User: What surface does this antibody Fv cover on its target, the mRNA interferase YafQ?

Target: MLELELATQFKRDLKKIVKQGKDRKLIDSIVGQLQREEPLHPKHQDHNLSGNWHGYRECHITPDWLLIYKVIKDECMQLLRLSRTGSHSDLFK

Starting design: VH: QVQLVQSGAEVKKPGASVKVSCKAFGYTLGNHRVHWVRQAPGQGLEWVGWIRFLNGETNYAQKFQGRVTMTRDTSISTAYMELSRLRSDDTAVYYCARPDREIYAPDIWGQGTMVTVSS VL: DIQMTQSPSSVSASVGDRVTIACRASESVFLNLNWYQQRPGKAPQLLIYAASFLHSGVPSRFSGSGSGTDFTLTINSLQPEDFATYYCQQSPITPYTFGGGTKLEIK

Predicted complex (target, then binder):
Amino acid sequence: MLELELATQFKRDLKKIVKQGKDRKLIDSIVGQLQREEPLHPKHQDHNLSGNWHGYRECHITPDWLLIYKVIKDECMQLLRLSRTGSHSDLFK
Amino acid sequence: QVQLVQSGAEVKKPGASVKVSCKAFGYTLGNHRVHWVRQAPGQGLEWVGWIRFLNGETNYAQKFQGRVTMTRDTSISTAYMELSRLRSDDTAVYYCARPDREIYAPDIWGQGTMVTVSS
Amino acid sequence: DIQMTQSPSSVSASVGDRVTIACRASESVFLNLNWYQQRPGKAPQLLIYAASFLHSGVPSRFSGSGSGTDFTLTINSLQPEDFATYYCQQSPITPYTFGGGTKLEIK
Repeated sequence: MLELELATQFKRDLKKIVKQGKDRKLIDSIVGQLQREEPLHPKHQDHNLSGNWHGYRECHITPDWLLIYKVIKDECMQLLRLSRTGSHSDLFK
Repeated sequence: QVQLVQSGAEVKKPGASVKVSCKAFGYTLGNHRVHWVRQAPGQGLEWVGWIRFLNGETNYAQKFQGRVTMTRDTSISTAYMELSRLRSDDTAVYYCARPDREIYAPDIWGQGTMVTVSS
Repeated sequence: DIQMTQSPSSVSASVGDRVTIACRASESVFLNLNWYQQRPGKAPQLLIYAASFLHSGVPSRFSGSGSGTDFTLTINSLQPEDFATYYCQQSPITPYTFGGGTKLEIK
């Protein structure tokens, strides 16, 4: 089971999402699956990012709600880093 | 079969330092985090910090930053916690604990070390 | 820092009763919530990790649920040995924080 690390900006993103009234249980479930290294259902469109986000992954919690994350494994670390969450327009202005 | 054995009880005066040891038997500490948790008499549990045994990386609760130092000696499977500038409200039982790799929650606890700070 | 609030602070119950203990986090911890049992004079013992997974050797009368900020520990059919203090704890989000504890007293 992966350790969890939250980026500073992710914490701000999550507060915004909660203030918007999004269902937190949806992201909790996805994060739990990622920590257990379980494959996500295809509807979540989990995929690699490119460009400035090389090495990161993106999935859809809902069609308009994205999660950007990275899995980091080395001799000392087994981490799930949560980097960003929110709408496409909020994340890719 | 796996045990964490801590050093014995300590009585200190205010302003002194204490160093508590935590030795693993029947198990290596490997790349695990060793946690330190304290409990004042009649009170709840308070996290002090952790040290990642393999590389010595530390993370301290802000309350203890500047007063606590966590170290380890990998050759003898031992972690240490040193708390300086002791105050009477540092009187507590200090526990070391480590998680299993799979569970990722502290499930192996030392027996505790009573540290008493009194004038 | 993530603050963990437990309720109630104490509860009295009879053998055979069902007891529910609540834990609330000040920020989302997702599923990263553990439950510990501590008997007087003993180190804490892990009951439940990742909100709902029973630790090895824990009786099935213990169960956990919840995610995000709201979590519960349930003890079905309370036994005499369940007389203890129960703590929730979040990890691995630093600083790791414990709830204030719930003292379970058997009538």

Reply: It covers a helical face, the neighbouring N-terminal strand and a nearby loop. H: and L: mark the binder's heavy and light chains, target residues have no prefix, and numbering is sequential along each chain.

L:Phe30 lies in a hydrophobic patch that includes Leu4, Leu6, Phe10, Val31 and Leu82, bordered by polar Asp28, Gln35 and Arg36. The heavy chain meets Glu3 on the strand and Glu75 and Cys76 in the loop. All structures and outcomes here are computed, with no experimental confirmation.

User: Does L:L31Q push the predicted affinity up or down?

Reply: Up, by a large margin. In CDR-L1, leucine only grazes Asp28, Gly32 and Arg36. Glutamine rests against Asp28 and hydrogen-bonds to Arg36, so an amide probably suits this charged edge better. H:Tyr104 also trades its hydrogen bond to Glu3 for contact with Met1. This becomes the best design so far.

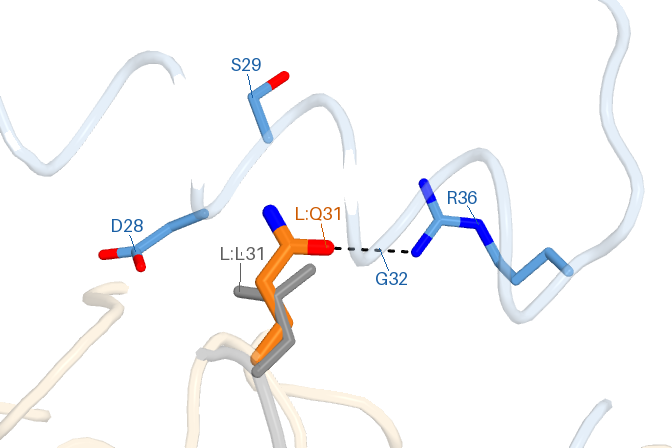
L:L31Q beside Asp28, Ser29, Gly32 and Arg36, with the old side chain gray, the new one orange and target residues blue. Only one of the repeated predictions is pictured each time, with dashes for its possible hydrogen bonds; some don't hold up in repeat predictions, and the text doesn't count them.

User: Would you classify H:N31T as likely affinity-enhancing, affinity-reducing or neutral?

Reply: Neutral, as modelled. The CDR-H1 asparagine hydrogen-bonds to the Glu75 backbone, while threonine just brushes Glu75 and Cys76. That bond seems to contribute little. Asparagine stays.

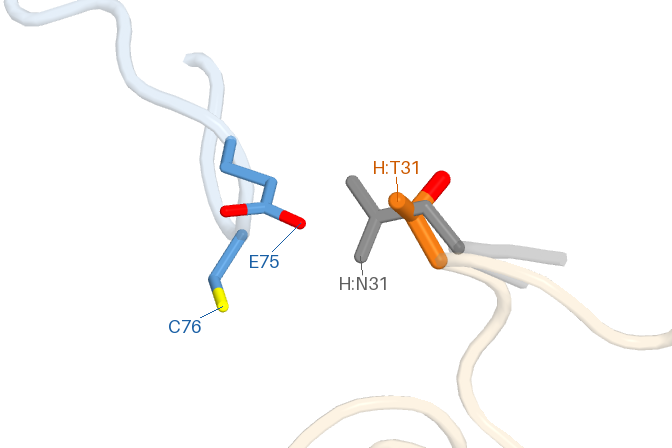
H:N31T beside Glu75 and Cys76.

User: Suppose someone swaps in L:N32Q. Is that an upgrade for binding?

Reply: No, a predicted downgrade, so it is dropped. Glutamine keeps this CDR-L1 position's hydrogen bond to Gln35 and adds contact with Leu4, but the binder shifts. Salt bridges form to Glu5 and Asp74, while hydrogen bonds to the Glu75 and Cys76 backbones disappear. The longer side chain may not fit the original arrangement.

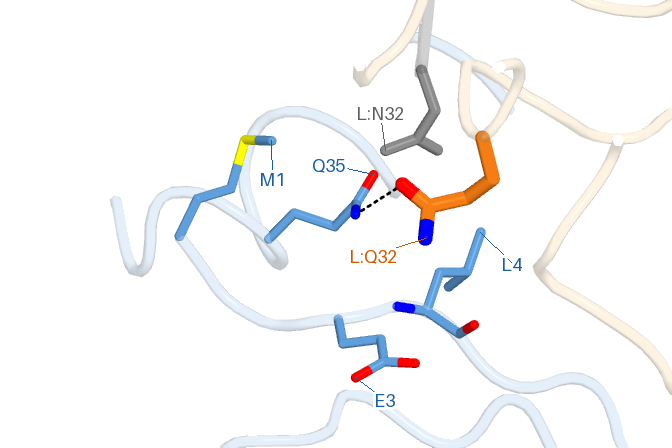
L:N32Q with Met1, Glu3, Leu4 and Gln35.

User: Say whether H:R52Y is expected to hurt or help binding.

Reply: Neither, by the prediction. The CDR-H2 arginine touches Cys76 and hydrogen-bonds to its backbone. Tyrosine keeps only the packing, which may be enough here. Arginine is retained.

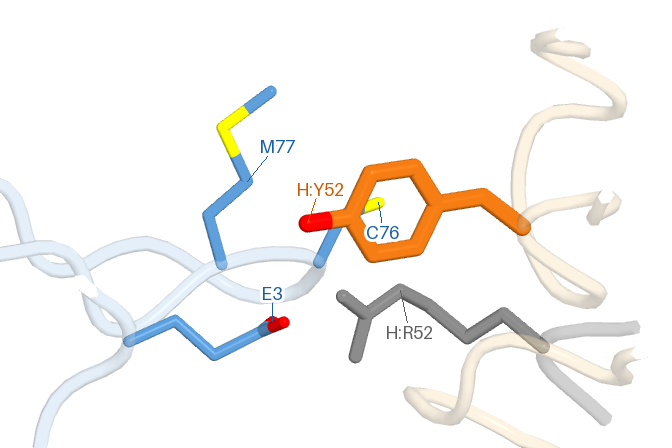
H:R52Y with Glu3, Cys76 and Met77.

User: Is the L:Q31Y variant predicted to be the better binder?

Reply: No, predicted worse than the best design so far. Tyrosine still lies against Asp28 but loses the hydrogen bond to Arg36. Leucine lacks that bond too, suggesting that it underlies the advantage of glutamine, which stays.

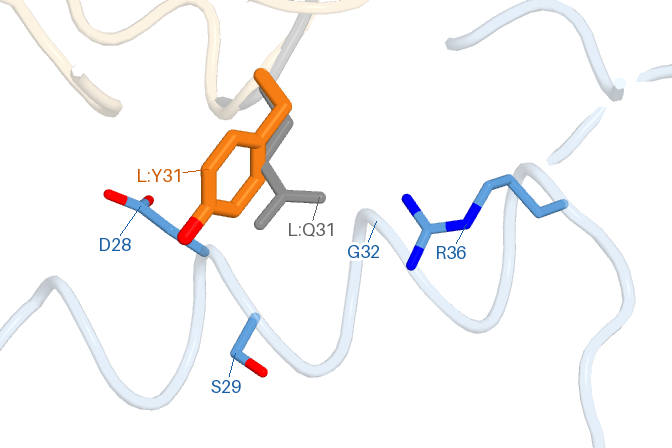
L:Q31Y beside Asp28, Ser29, Gly32 and Arg36.

User: Should L:N32L go into the affinity-maturation round?

Reply: No; it is predicted to undermine binding severely. Leucine is close to asparagine in size, but its side chain cannot hydrogen-bond to Gln35. That is only a plausible cause, since the variant cannot be placed reliably on the target.

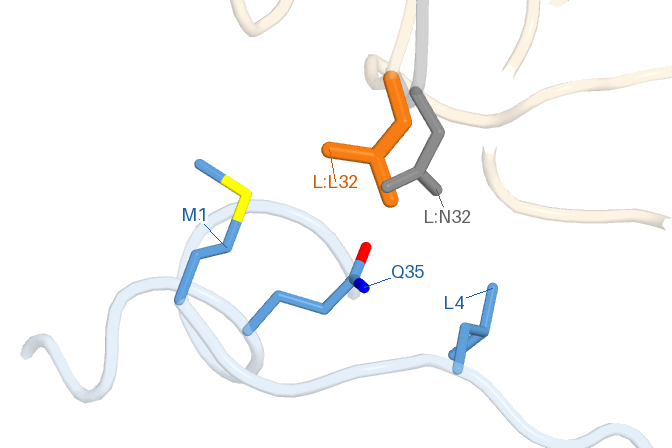
L:N32L with Met1, Leu4 and Gln35.

User: Which way does H:L54Y move the computed affinity?

Reply: Down in the model, so leucine stays. This CDR-H2 leucine sits against Glu75, whereas tyrosine meets Cys76, and H:Arg52 and H:Asn55 lose their hold on that cysteine. The ring may crowd out its neighbours, and new contacts from H:Asn31, L:Ser28 and L:Ile93 apparently do not compensate.

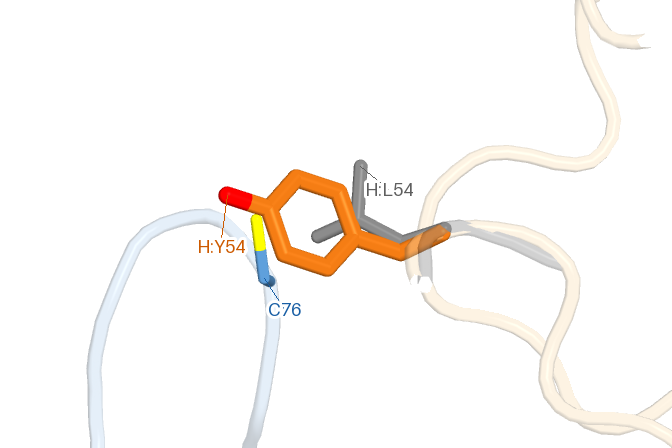
H:L54Y near Cys76, with the old binder laid onto the new pose.

User: Is L:N32I expected to enhance affinity, reduce it or leave it alone?

Reply: The prediction is a large reduction, and the change is dropped. No dependable bound arrangement emerges. Like leucine, isoleucine has no amide to offer Gln35. Together with the glutamine trial, this suggests that the position needs both polarity and short reach.

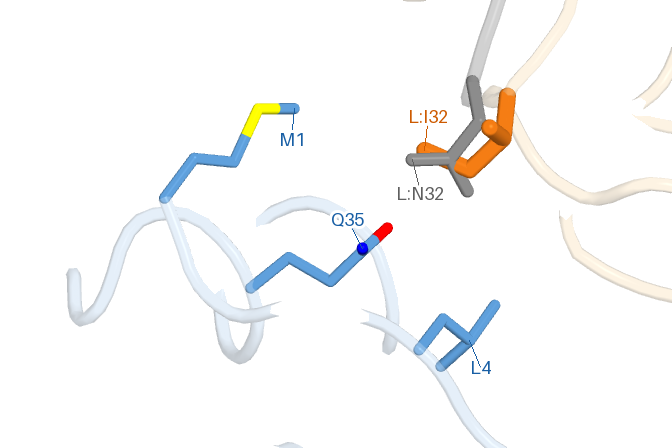
L:N32I with Met1, Leu4 and Gln35.

User: Would swapping in L:P92L be an upgrade?

Reply: Yes, a predicted upgrade. In CDR-L3, proline touches Glu3, while leucine settles against Leu4. Pairing two hydrophobic side chains plausibly outweighs the contacts that lapse, those of L:Ile93 with Leu4 and H:Asn55 with Cys76. The change joins L:L31Q in the best design so far.

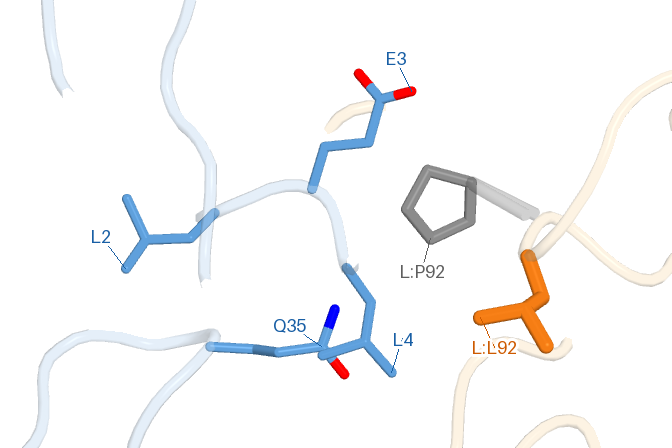
L:P92L with Leu2, Glu3, Leu4 and Gln35.

User: Does L:Y96W hurt or help binding?

Reply: Neither, as computed. The CDR-L3 tyrosine scarcely reaches Glu3, and tryptophan makes no consistent contact, so the position appears peripheral. Tyrosine remains.

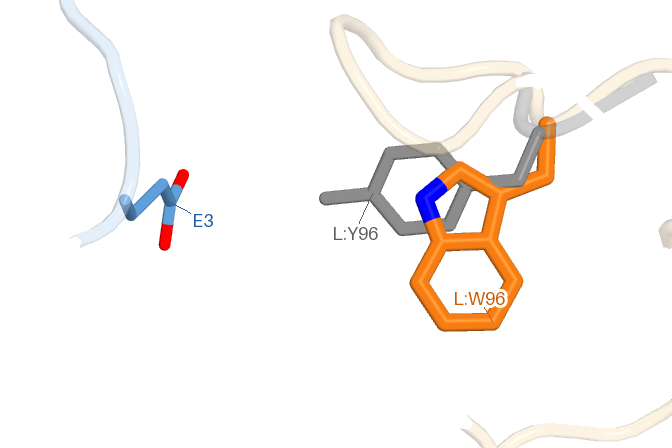
L:Y96W with Glu3.

User: Is H:R33E predicted to give a better binder?

Reply: No, predicted worse. The CDR-H1 arginine forms a salt bridge with Glu3, and glutamate puts a negative charge there instead, probably causing repulsion. The H:Arg52 hydrogen bond to Cys76 and the H:Tyr104 contact with Met1 also go. Arginine stays.

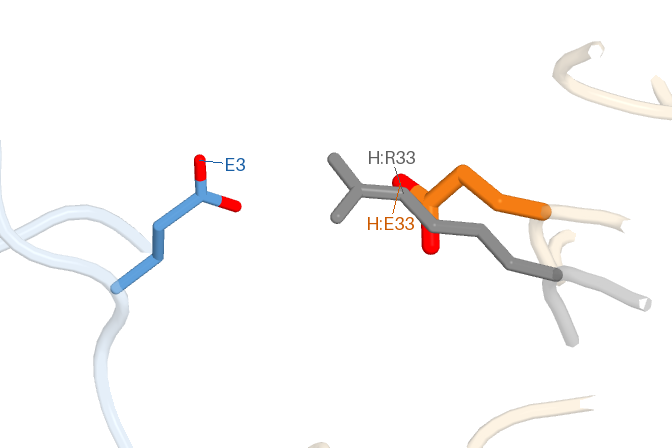
H:R33E beside Glu3.

User: Does H:P99L belong in the affinity-maturation round?

Reply: Yes; it seems to boost modelled binding. Neither residue at this CDR-H3 position holds a lasting contact with the target. However, nearby H:Arg101 gains a backbone-to-backbone hydrogen bond with Met1, plus packing and a hydrogen bond with Gln78. Removing proline's constraint may let the loop settle more favorably. The change is carried forward.

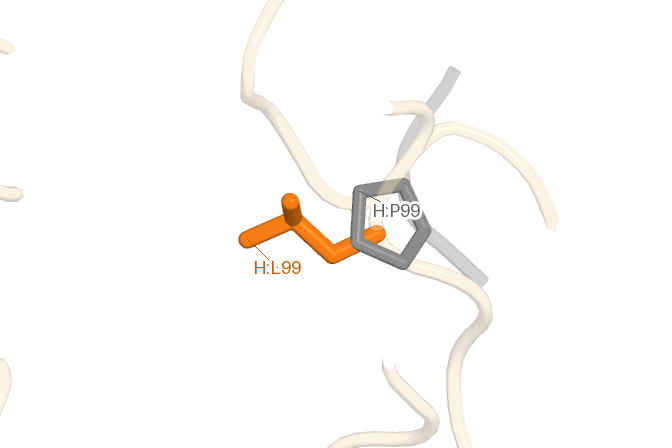
H:P99L, with no target residue close enough to be drawn.

User: On this background, does H:N31T push affinity up or down?

Reply: Neither direction, the prediction suggests. Threonine replaces the hydrogen bond to the Glu75 backbone with packing against that residue, and H:Arg101 loses its bond to Gln78. The position again looks tolerant of threonine, though asparagine is kept.

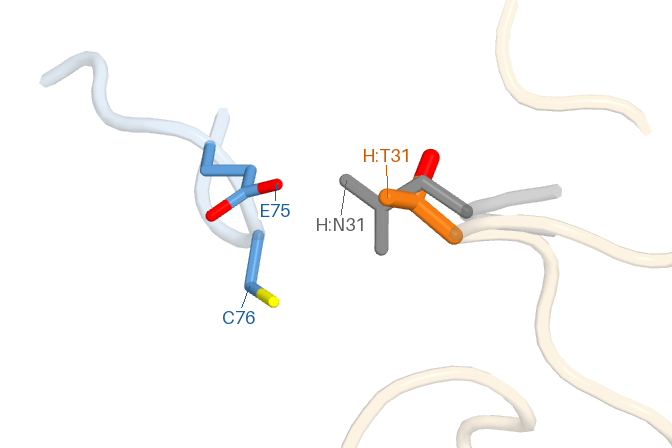
H:N31T with Glu75 and Cys76.

User: How would you classify H:E102R: enhancing, reducing or neutral?

Reply: Predicted neutral, so glutamate stays. Both residues at this CDR-H3 position bond to Met1 backbone to backbone, which probably explains why reversing the charge matters little. The H:Arg101 bond to Gln78 again vanishes without evident cost.

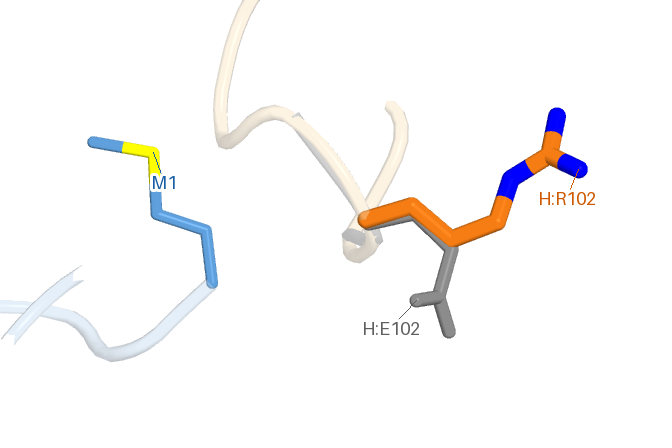
H:E102R beside Met1.

User: Suppose H:R33H goes in. Would binding get an upgrade?

Reply: No, a computed downgrade, and it is not kept. Histidine, shorter and mostly uncharged, loses the salt bridge to Glu3 and finds no stable partner, although H:Asn31 gains a bond to the Cys76 backbone. Both replacements at position 33 point to a need for a long, positive side chain.

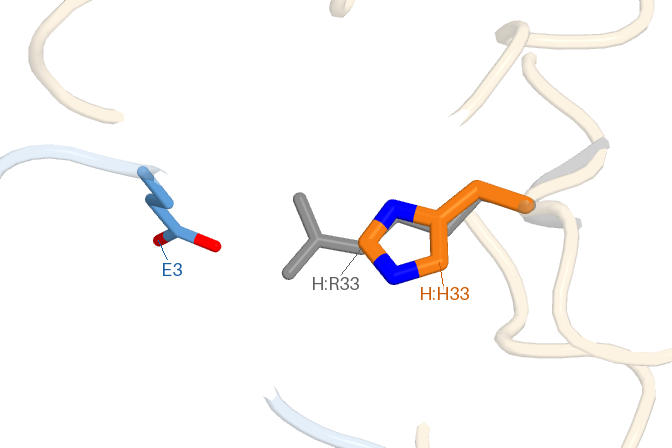
H:R33H with Glu3.

User: Which design ranks best overall?

Reply: The one combining L:L31Q, L:P92L and H:P99L. It is predicted to bind far better than the start, with a confidently modelled interface.

Final design: VH: QVQLVQSGAEVKKPGASVKVSCKAFGYTLGNHRVHWVRQAPGQGLEWVGWIRFLNGETNYAQKFQGRVTMTRDTSISTAYMELSRLRSDDTAVYYCARLDREIYAPDIWGQGTMVTVSS VL: DIQMTQSPSSVSASVGDRVTIACRASESVFQNLNWYQQRPGKAPQLLIYAASFLHSGVPSRFSGSGSGTDFTLTINSLQPEDFATYYCQQSLITPYTFGGGTKLEIK

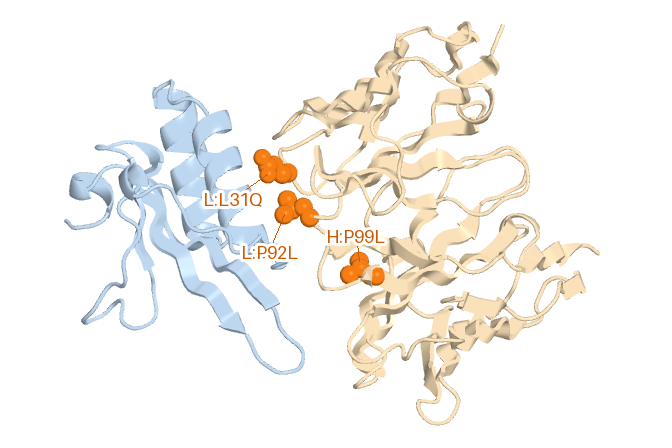
The final complex, with the target pale blue, the binder pale orange and the side chains that differ from the start as orange spheres.

User: What does this target want from a binder?

Reply: Along the helical face, the predictions favor amides of the proper length: L:Gln31 for Arg36 and L:Asn32 for Gln35. On the strand, they favor hydrophobic L:Leu92 against Leu4 and positive H:Arg33 opposite Glu3. In CDR-H3 they prefer H:Leu99 to proline, apparently helping the loop reach Met1 and Gln78. L:Phe30 fills the hydrophobic patch, and L:Ser67 and L:Gly68 hydrogen-bond to Asp28, though no trial tests them.

The predictions tolerate the changes tried at H:Asn31, H:Arg52, H:Glu102 and L:Tyr96. They argue against leucine or tyrosine at L:31, a longer or hydrophobic side chain at L:32, a bulky tyrosine at H:54, and losing or reversing the charge at H:33.